Student: The target is Damage response protein 1 from Golovinomyces cichoracearum, or possibly one domain of it: MSLLERASHLKPASPPSIPAAPIPTVFRTFTPPALLPFNGQNDMPVFLAVRGKVYDVSVGRSFYGPGGPYENFAGRDASRGLAKGSFDVEMLTKDLEGPLDTLDDLNAEELESLQGWEDKFNEKYLVVGKLISVKQEQEQKNEKPKA

The starting binder is this minibinder: LVEEFRRLSPEQREKLKEKRREILAKNPRRTTVRRILDTAERAEYDPEAWEELEDEDFMFLRMLLKQ

Predicted structure:
Amino acid sequence: MSLLERASHLKPASPPSIPAAPIPTVFRTFTPPALLPFNGQNDMPVFLAVRGKVYDVSVGRSFYGPGGPYENFAGRDASRGLAKGSFDVEMLTKDLEGPLDTLDDLNAEELESLQGWEDKFNEKYLVVGKLISVKQEQEQKNEKPKA
Amino acid sequence: LVEEFRRLSPEQREKLKEKRREILAKNPRRTTVRRILDTAERAEYDPEAWEELEDEDFMFLRMLLKQ
């Protein structure tokens, strides 16, 4: 299934000449407001979060971008919707400035379904960061010394 | 997933047709949704049509049937 397994000899050569600048290696954090613009509008990439990981799903834009069957999740935390199999607006975080959806109410079947989606995303799409709350972002600025 | 959809009841098929009309009435430019739902309708007469769909397509159909 994975192209990487069929093409294992493609493990990267030391000098990838395509990137003119260093390939970004910094694991980026996103708050829900910072994630929202990555929704495929205005030529933006399509990102979405699953269980706290932010995935670049732009190669799957036909599914997750504008007009796609999963467009409701573009730029959003998709975890609850995917776990419950629902596109209802209630599956999305209403207060982007508030706490993240803890998913503590999901039953074992819903968690297993969500795990299946996460496994598929890990197989097909690049993780570009993690989802944190606005409060967590503020706390990180206060706690991280620059020295 | 294919076998689940080979066994759709007539009621489930009608539900997908209703969803197609509802979704495309709101946004006729949802070409991927149209492709998936047109394929599902064609599969009523040509079961090989299911082989054109991928897992994410079937997961979408399953979510529609739950509504």
């Amino acid at each position: 299934m994975s192209l990487l397994e069929r093409a294992s000899h493609l493990k990267p050569a030391s000098p990838p000449s395509i990137p003119a600048a260093p390939i970004p290696t910094v694991f980026r954090t996103f708050t829900p407001p910072a994630l929202l613009p990555f929704n495929g509008q205005n030529d933006m990439p399509v990102f979405l979060a699953v269980r706290g990981k932010v995935y670049d799903v732009s190669v799957g834009r036909s599914f997750y971008g504008p007009g796609g069957p999963y467009e409701n999740f573009a730029g959003r935390d998709a975890s609850r919707g995917l776990a419950k199999g629902s596109f209802d607006v209630e599956m999305l975080t209403k207060d982007l400035e508030g706490p993240l959806d803890t998913l503590d109410d999901l039953n074992a079947e819903e968690l297993e379904s969500l795990q299946g989606w996460e496994d598929k995303f890990n197989e097909k799409y690049l993780v570009v960061g993690k989802l944190i709350s606005v409060k967590q972002e503020q706390e990180q600025k206060n706690e991280k010394p620059k020295a | 997933l294919v076998e689940e959809f080979r066994r759709l009841s007539p009621e489930q098929r009608e539900k997908l047709k209703e969803k197609r009309r509802e979704i495309l009435a709101k946004n006729p430019r949802r070409t991927t949704v149209r492709r998936i739902l047109d394929t599902a309708e064609r599969a009523e007469y040509d079961p090989e049509a299911w082989e054109e769909l991928e897992d994410e397509d079937f997961m979408f159909l399953r979510m529609l049937l739950k509504q």

Tutor: All the structures and binding outcomes we discuss are computational estimates, and none has been measured.

Student: Would the binder edit R29E be likely to compromise its hold on the target?

Tutor: Unlikely; the predicted hold stays about the same. Binder position 29 lies in a loop and makes no lasting target contact with either side chain, which may be why reversing its charge matters so little. The starting design remains the running best.

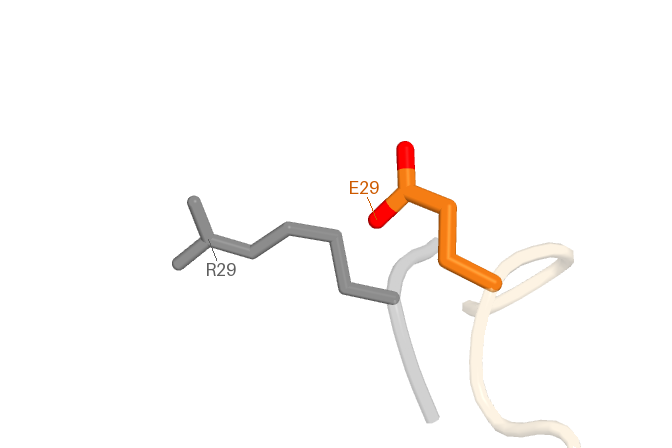
Binder edit R29E, with no target residue near enough to draw; close-ups show old side chains in gray, new ones in orange and target residues in blue. In every panel, a dashed line is a polar contact in that particular model; the description keeps to bonds found in a majority of the models.

Student: Does F60Y weaken the interaction?

Tutor: No, the predicted interaction tightens, and this candidate becomes the running best. In the binder's last helix, either ring rests against target P69, Y70 and F87, while the backbone hydrogen-bonds to Y70. Binder M63 also gains contact with target F73. Tyrosine preserves the aromatic packing, but its hydroxyl has no evident partner, so the gain is only partly explained.

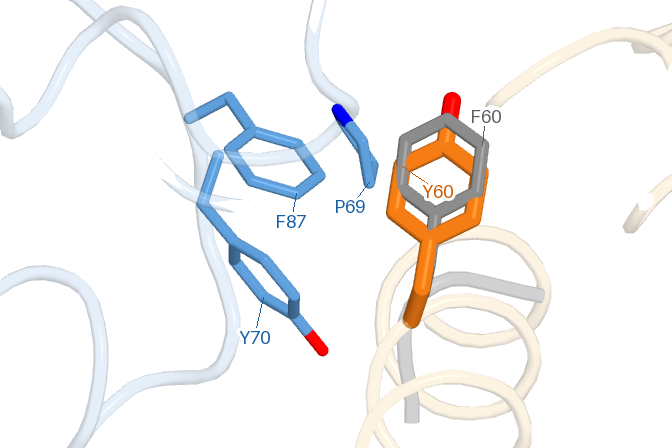
Binder edit F60Y with target P69, Y70 and F87.

Student: Claim: a candidate with R35Y and E54D binds about as well as the running best. True or false?

Tutor: False; it is predicted to bind worse. Binder R35, in the third helix, grazes target F63, whereas tyrosine has no stable contact. Binder E54, in a loop, lies against F63, but the shorter aspartate loses that contact and only brushes target K124. Lost reach could be the cost, though the two edits cannot be separated.

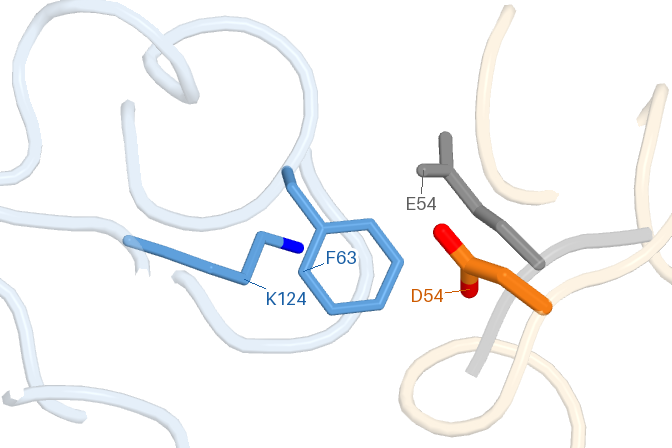
Binder edit E54D with target F63 and K124.

Student: True or false: with P10G, the binder no longer binds as well as the running best.

Tutor: False; it is expected to bind about as well. Position 10, in the binder's second helix, has no consistent target contact before or after. Trading rigid proline for flexible glycine seems harmless there, but the running best stays.

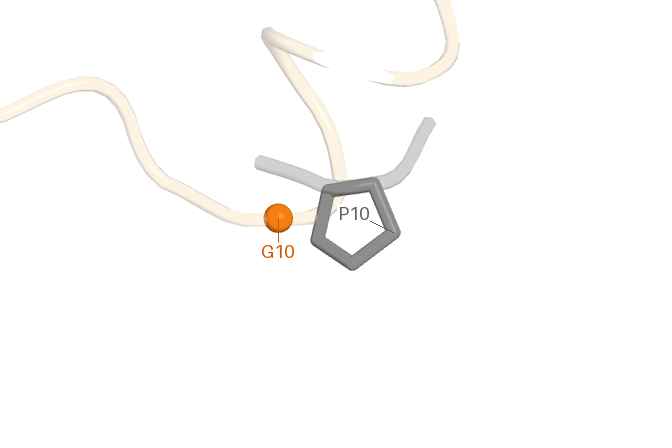
Binder edit P10G, with no target residue close enough to show.

Student: Would D57A be likely to loosen the binder's hold?

Tutor: Unlikely; the hold is predicted to tighten, so D57A is carried forward. In the last helix, binder D57 presses against target F63, which alanine only skims. Binder R30 and E56 even lose hydrogen bonds to target G67 and Y64, respectively, and binder M63 leaves target F73. The contacts don't explain the gain. Perhaps it helps to remove a charge beside an aromatic ring, and alanine also suits a helix better.

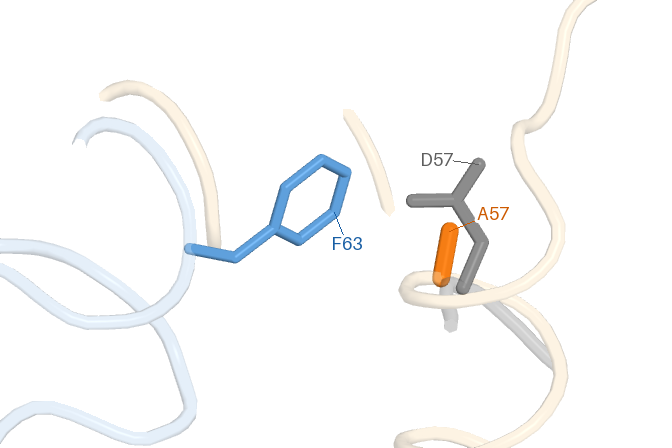
Binder edit D57A with target F63.

Student: Does E54I weaken the interaction?

Tutor: Yes, the predicted interaction is far weaker. Binder E54 lies against target F63, but with isoleucine the binder has no reliable placement, so new contacts cannot be read. A hydrophobic side chain might seem a natural partner for that ring, yet this loop may need glutamate's length, flexibility or charge.

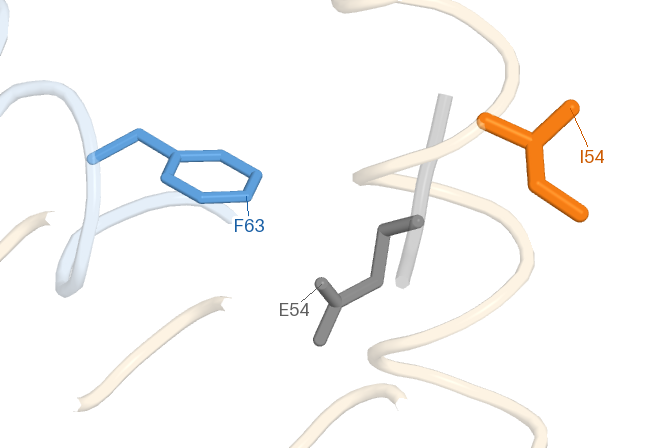
Binder edit E54I with target F63.

Student: Claim: the D55Q and E56N candidate and the running best bind about equally. True or false?

Tutor: False; its modelled binding is far worse. In the last helix, binder D55 forms a salt bridge with target K120. Binder E56 forms one with target K124, hydrogen-bonds to Y125, packs against F63 and bonds to Y70 through its backbone. With both edits, the docking becomes uncertain. Neutral amides cannot make salt bridges, a plausible cause, though neither edit can be singled out.

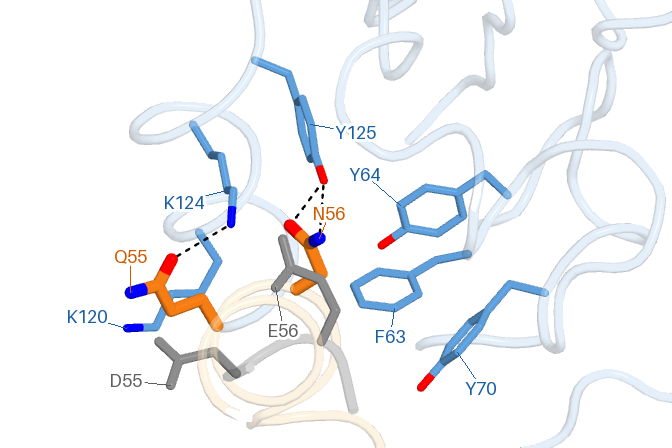
Binder edits D55Q and E56N with target F63, Y64, Y70, K120, K124 and Y125.

Student: True or false: with T31G, the binder falls short of the running best.

Tutor: False; predicted binding is about the same. Threonine and glycine, in the binder's third helix, both just brush target G67. Binder R30 loses its packing on G67, and binder M63 its packing on target S86, at little apparent cost. The threonine seems dispensable, but the edit is not kept.

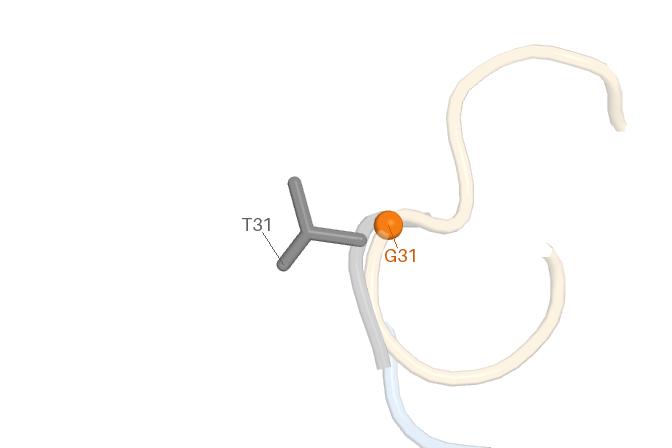
Binder edit T31G, with no target residue drawn.

Student: Would R35M be likely to compromise the hold?

Tutor: Unlikely; the computed hold hardly changes, and the running best stands. Methionine gives up the arginine's faint contact with target F63, and binder T32 also leaves that ring. Meanwhile binder E54 gains a salt bridge to target K124, and binder R30 and E56 gain hydrogen bonds to the target's P69 backbone and Y64, respectively. Extra contacts need not mean a better design.

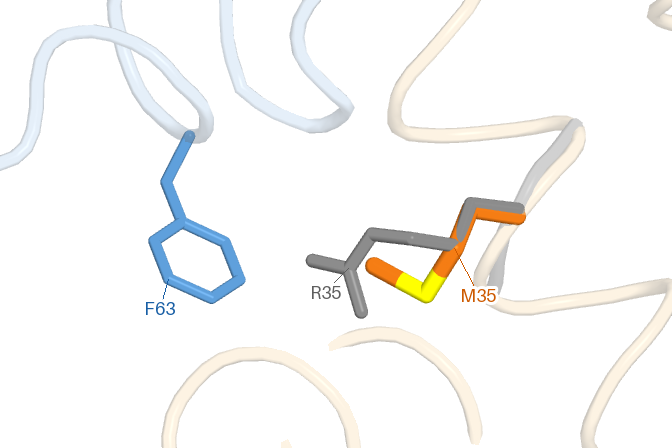
Binder edit R35M with target F63.

Student: Does the binder edit M63K weaken the interaction?

Tutor: Yes, the prediction is far weaker. Methionine, in the last helix, nestles against target G85, S86 and F87, and lysine touches the same residues. The difference is probably chemical: lysine brings a charge that is costly to shield from water, and it finds no salt bridge in compensation.

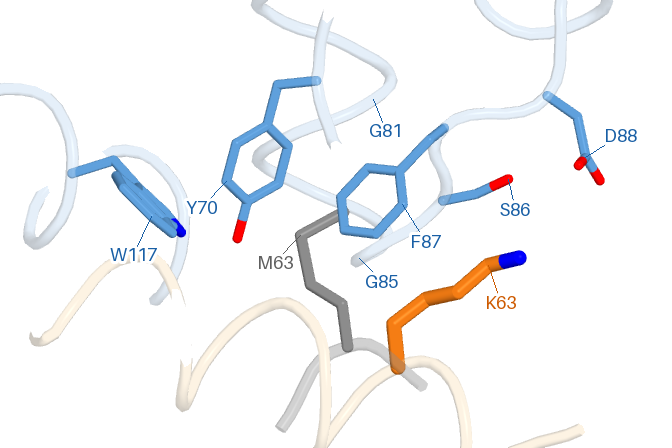
Binder edit M63K with target Y70, G81, G85, S86, F87, D88 and W117.

Student: Claim: the Y60L candidate and the running best bind about equally. True or false?

Tutor: False; it is predicted to bind worse. Leucine keeps the binder's contacts with target P69, Y70 and F87, including the backbone hydrogen bond. I infer that a broad, flat ring fits this proline and aromatic surface better than a smaller, branched side chain.

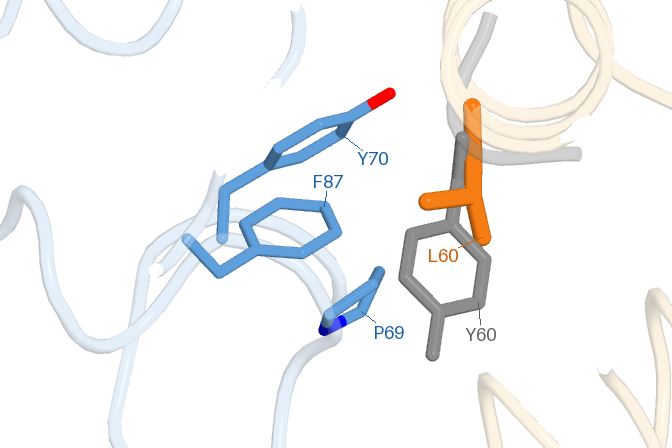
Binder edit Y60L with target P69, Y70 and F87.

Student: True or false: with R30M and Y60S, the binder no longer matches the running best.

Tutor: True; predicted binding is far worse. From its loop, binder R30 lies against target G67, hydrogen-bonds to the G68 backbone and forms a salt bridge with E71. The candidate has no dependable bound arrangement. Methionine cannot supply those polar bonds, and serine is probably too small to replace the ring of binder Y60. Either loss, or both, could be responsible.

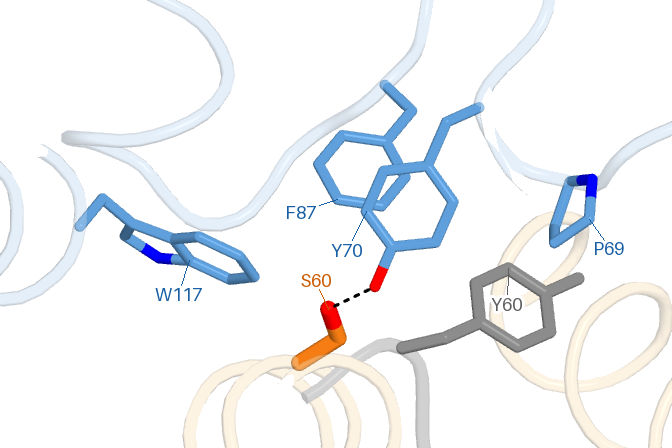
Binder edit Y60S with target P69, Y70, F87 and W117.

Student: Would E56D together with A57V be likely to compromise the hold?

Tutor: Yes, the predicted hold is far poorer. Binder D56 retains contacts with target F63, Y70 and K124, but exchanges the hydrogen bond to Y125 for one to Y64. It also pairs with target K120, while binder D55 loses that salt bridge. Valine packs more closely on F63 than alanine. The shorter acid may disturb the charge pairing, or branched valine may strain the helix; this candidate cannot tell us which.

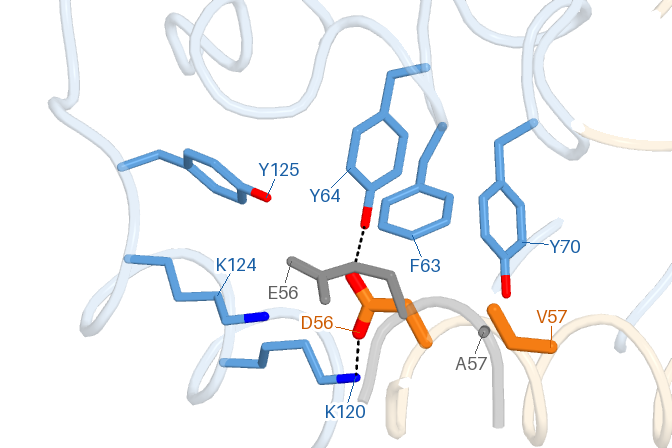
Binder edits E56D and A57V with target F63, Y64, Y70, K120, K124 and Y125.

Student: Does L64F weaken the interaction?

Tutor: Yes, it does in the prediction. Binder L64, late in the last helix, lightly touches target F87, while phenylalanine makes no sustained contact. The larger ring may fit poorly at this edge, although such a faint lost contact explains little.

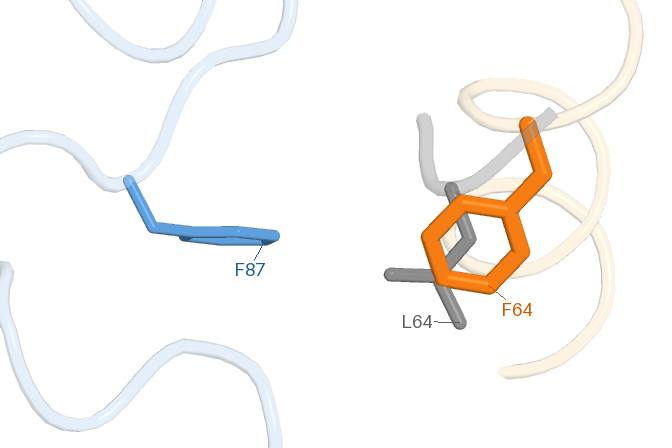
Binder edit L64F with target F87.

Student: Claim: a candidate with R30N and E54Y binds about as well as the running best. True or false?

Tutor: False; computed binding is far worse, and the binder's position becomes uncertain. Asparagine lacks the reach and charge that binder R30 uses at target G67, G68 and E71. Tyrosine replaces the binder glutamate beside target F63, where isoleucine also fares badly. Both edits are plausible causes.

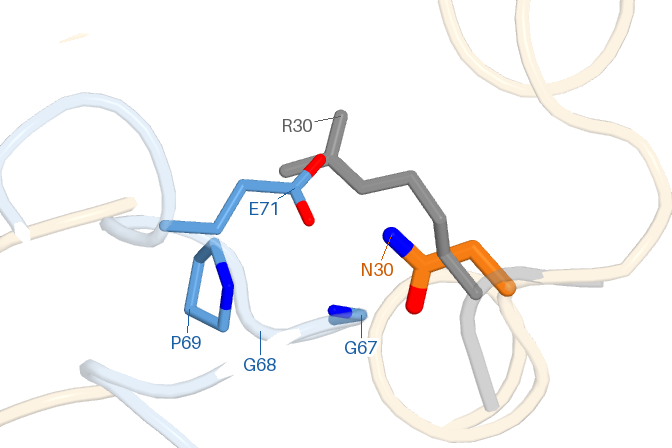
Binder edit R30N, laid onto the earlier design's pose, with target G67, G68, P69 and E71.

Student: True or false: with A25G and F58L, the binder no longer binds as well as the running best.

Tutor: False; it is predicted to bind better and becomes the running best. Binder positions 25 and 58, in the second and last helices, have no regular target contact before or after. Elsewhere, binder R30 regains its hydrogen bond to target G67, binder E56 its bond to target Y64, and binder M63 its packing on target F73, while binder T32 leaves target F63. The binder may settle differently, but neither edit alone can be credited.

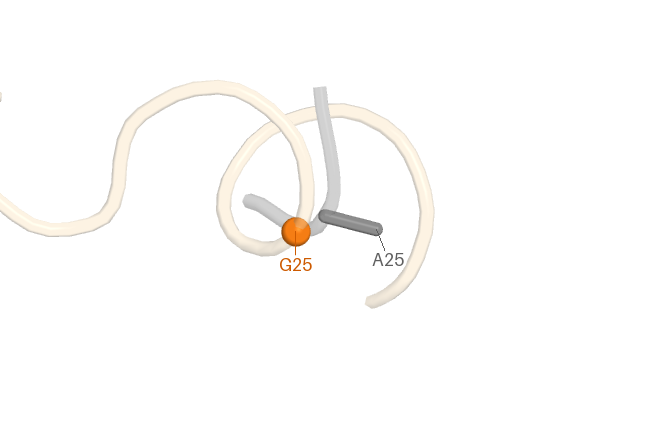
Binder edit A25G, with no target residue within drawing range.

Student: Would A57D be likely to compromise the hold?

Tutor: Yes, the predicted hold weakens, so alanine stays. Both side chains now pack against target F63. With aspartate, binder D55, E56 and M63 add packing on target K120, K124 and Y70, respectively, without any net benefit. This agrees with D57A and suggests that aspartate sits poorly beside that ring and the binder's neighbouring acids.

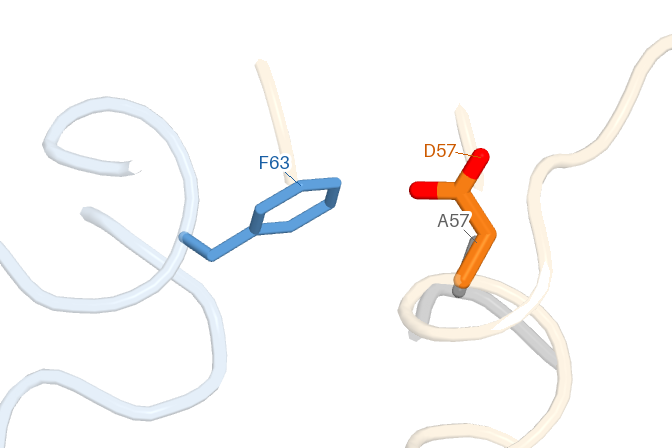
Binder edit A57D with target F63.

Student: Which design is best overall, and what does this target want?

Tutor: The best carries A25G, D57A, F58L and F60Y. Its modelled interface is confident, and it is predicted to bind far better than the start.

Its sequence is: LVEEFRRLSPEQREKLKEKRREILGKNPRRTTVRRILDTAERAEYDPEAWEELEDEALMYLRMLLKQ

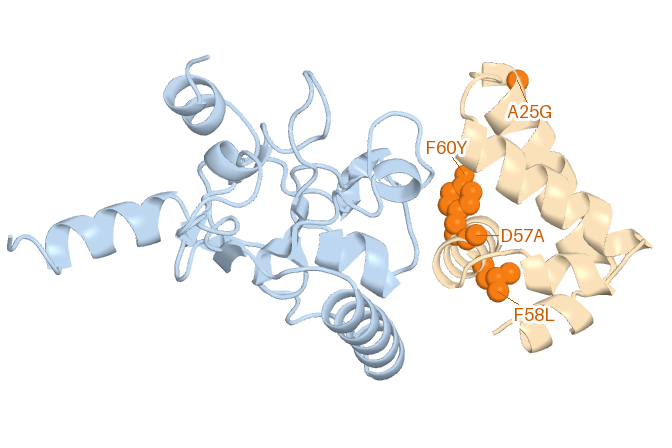
The final complex, with the target pale blue, the binder pale orange and side chains that differ from the start as orange spheres.

Tutor: The predictions favor an aromatic ring at binder position 60, preferably tyrosine, against target P69, Y70 and F87, and uncharged methionine at 63 against target F73 and G85 to F87. Binder T32 and V33 also cover target P69, and binder M59 meets target W117, though these three are never varied.

Around that packing, they favor keeping binder R30 for target E71 and the nearby glycine backbone, and binder D55 and E56 for target K120 and K124, although the evidence comes from paired edits. Beside target F63, they prefer glutamate at binder position 54 and small, neutral alanine at 57. Glycine at 25 and leucine at 58 help as a pair, apparently indirectly.

On the binder, the predictions argue against lysine at 63, leucine at 60, isoleucine at 54, aspartate at 57 and phenylalanine at 64, and against neutralizing the charged side chains that pair with the target.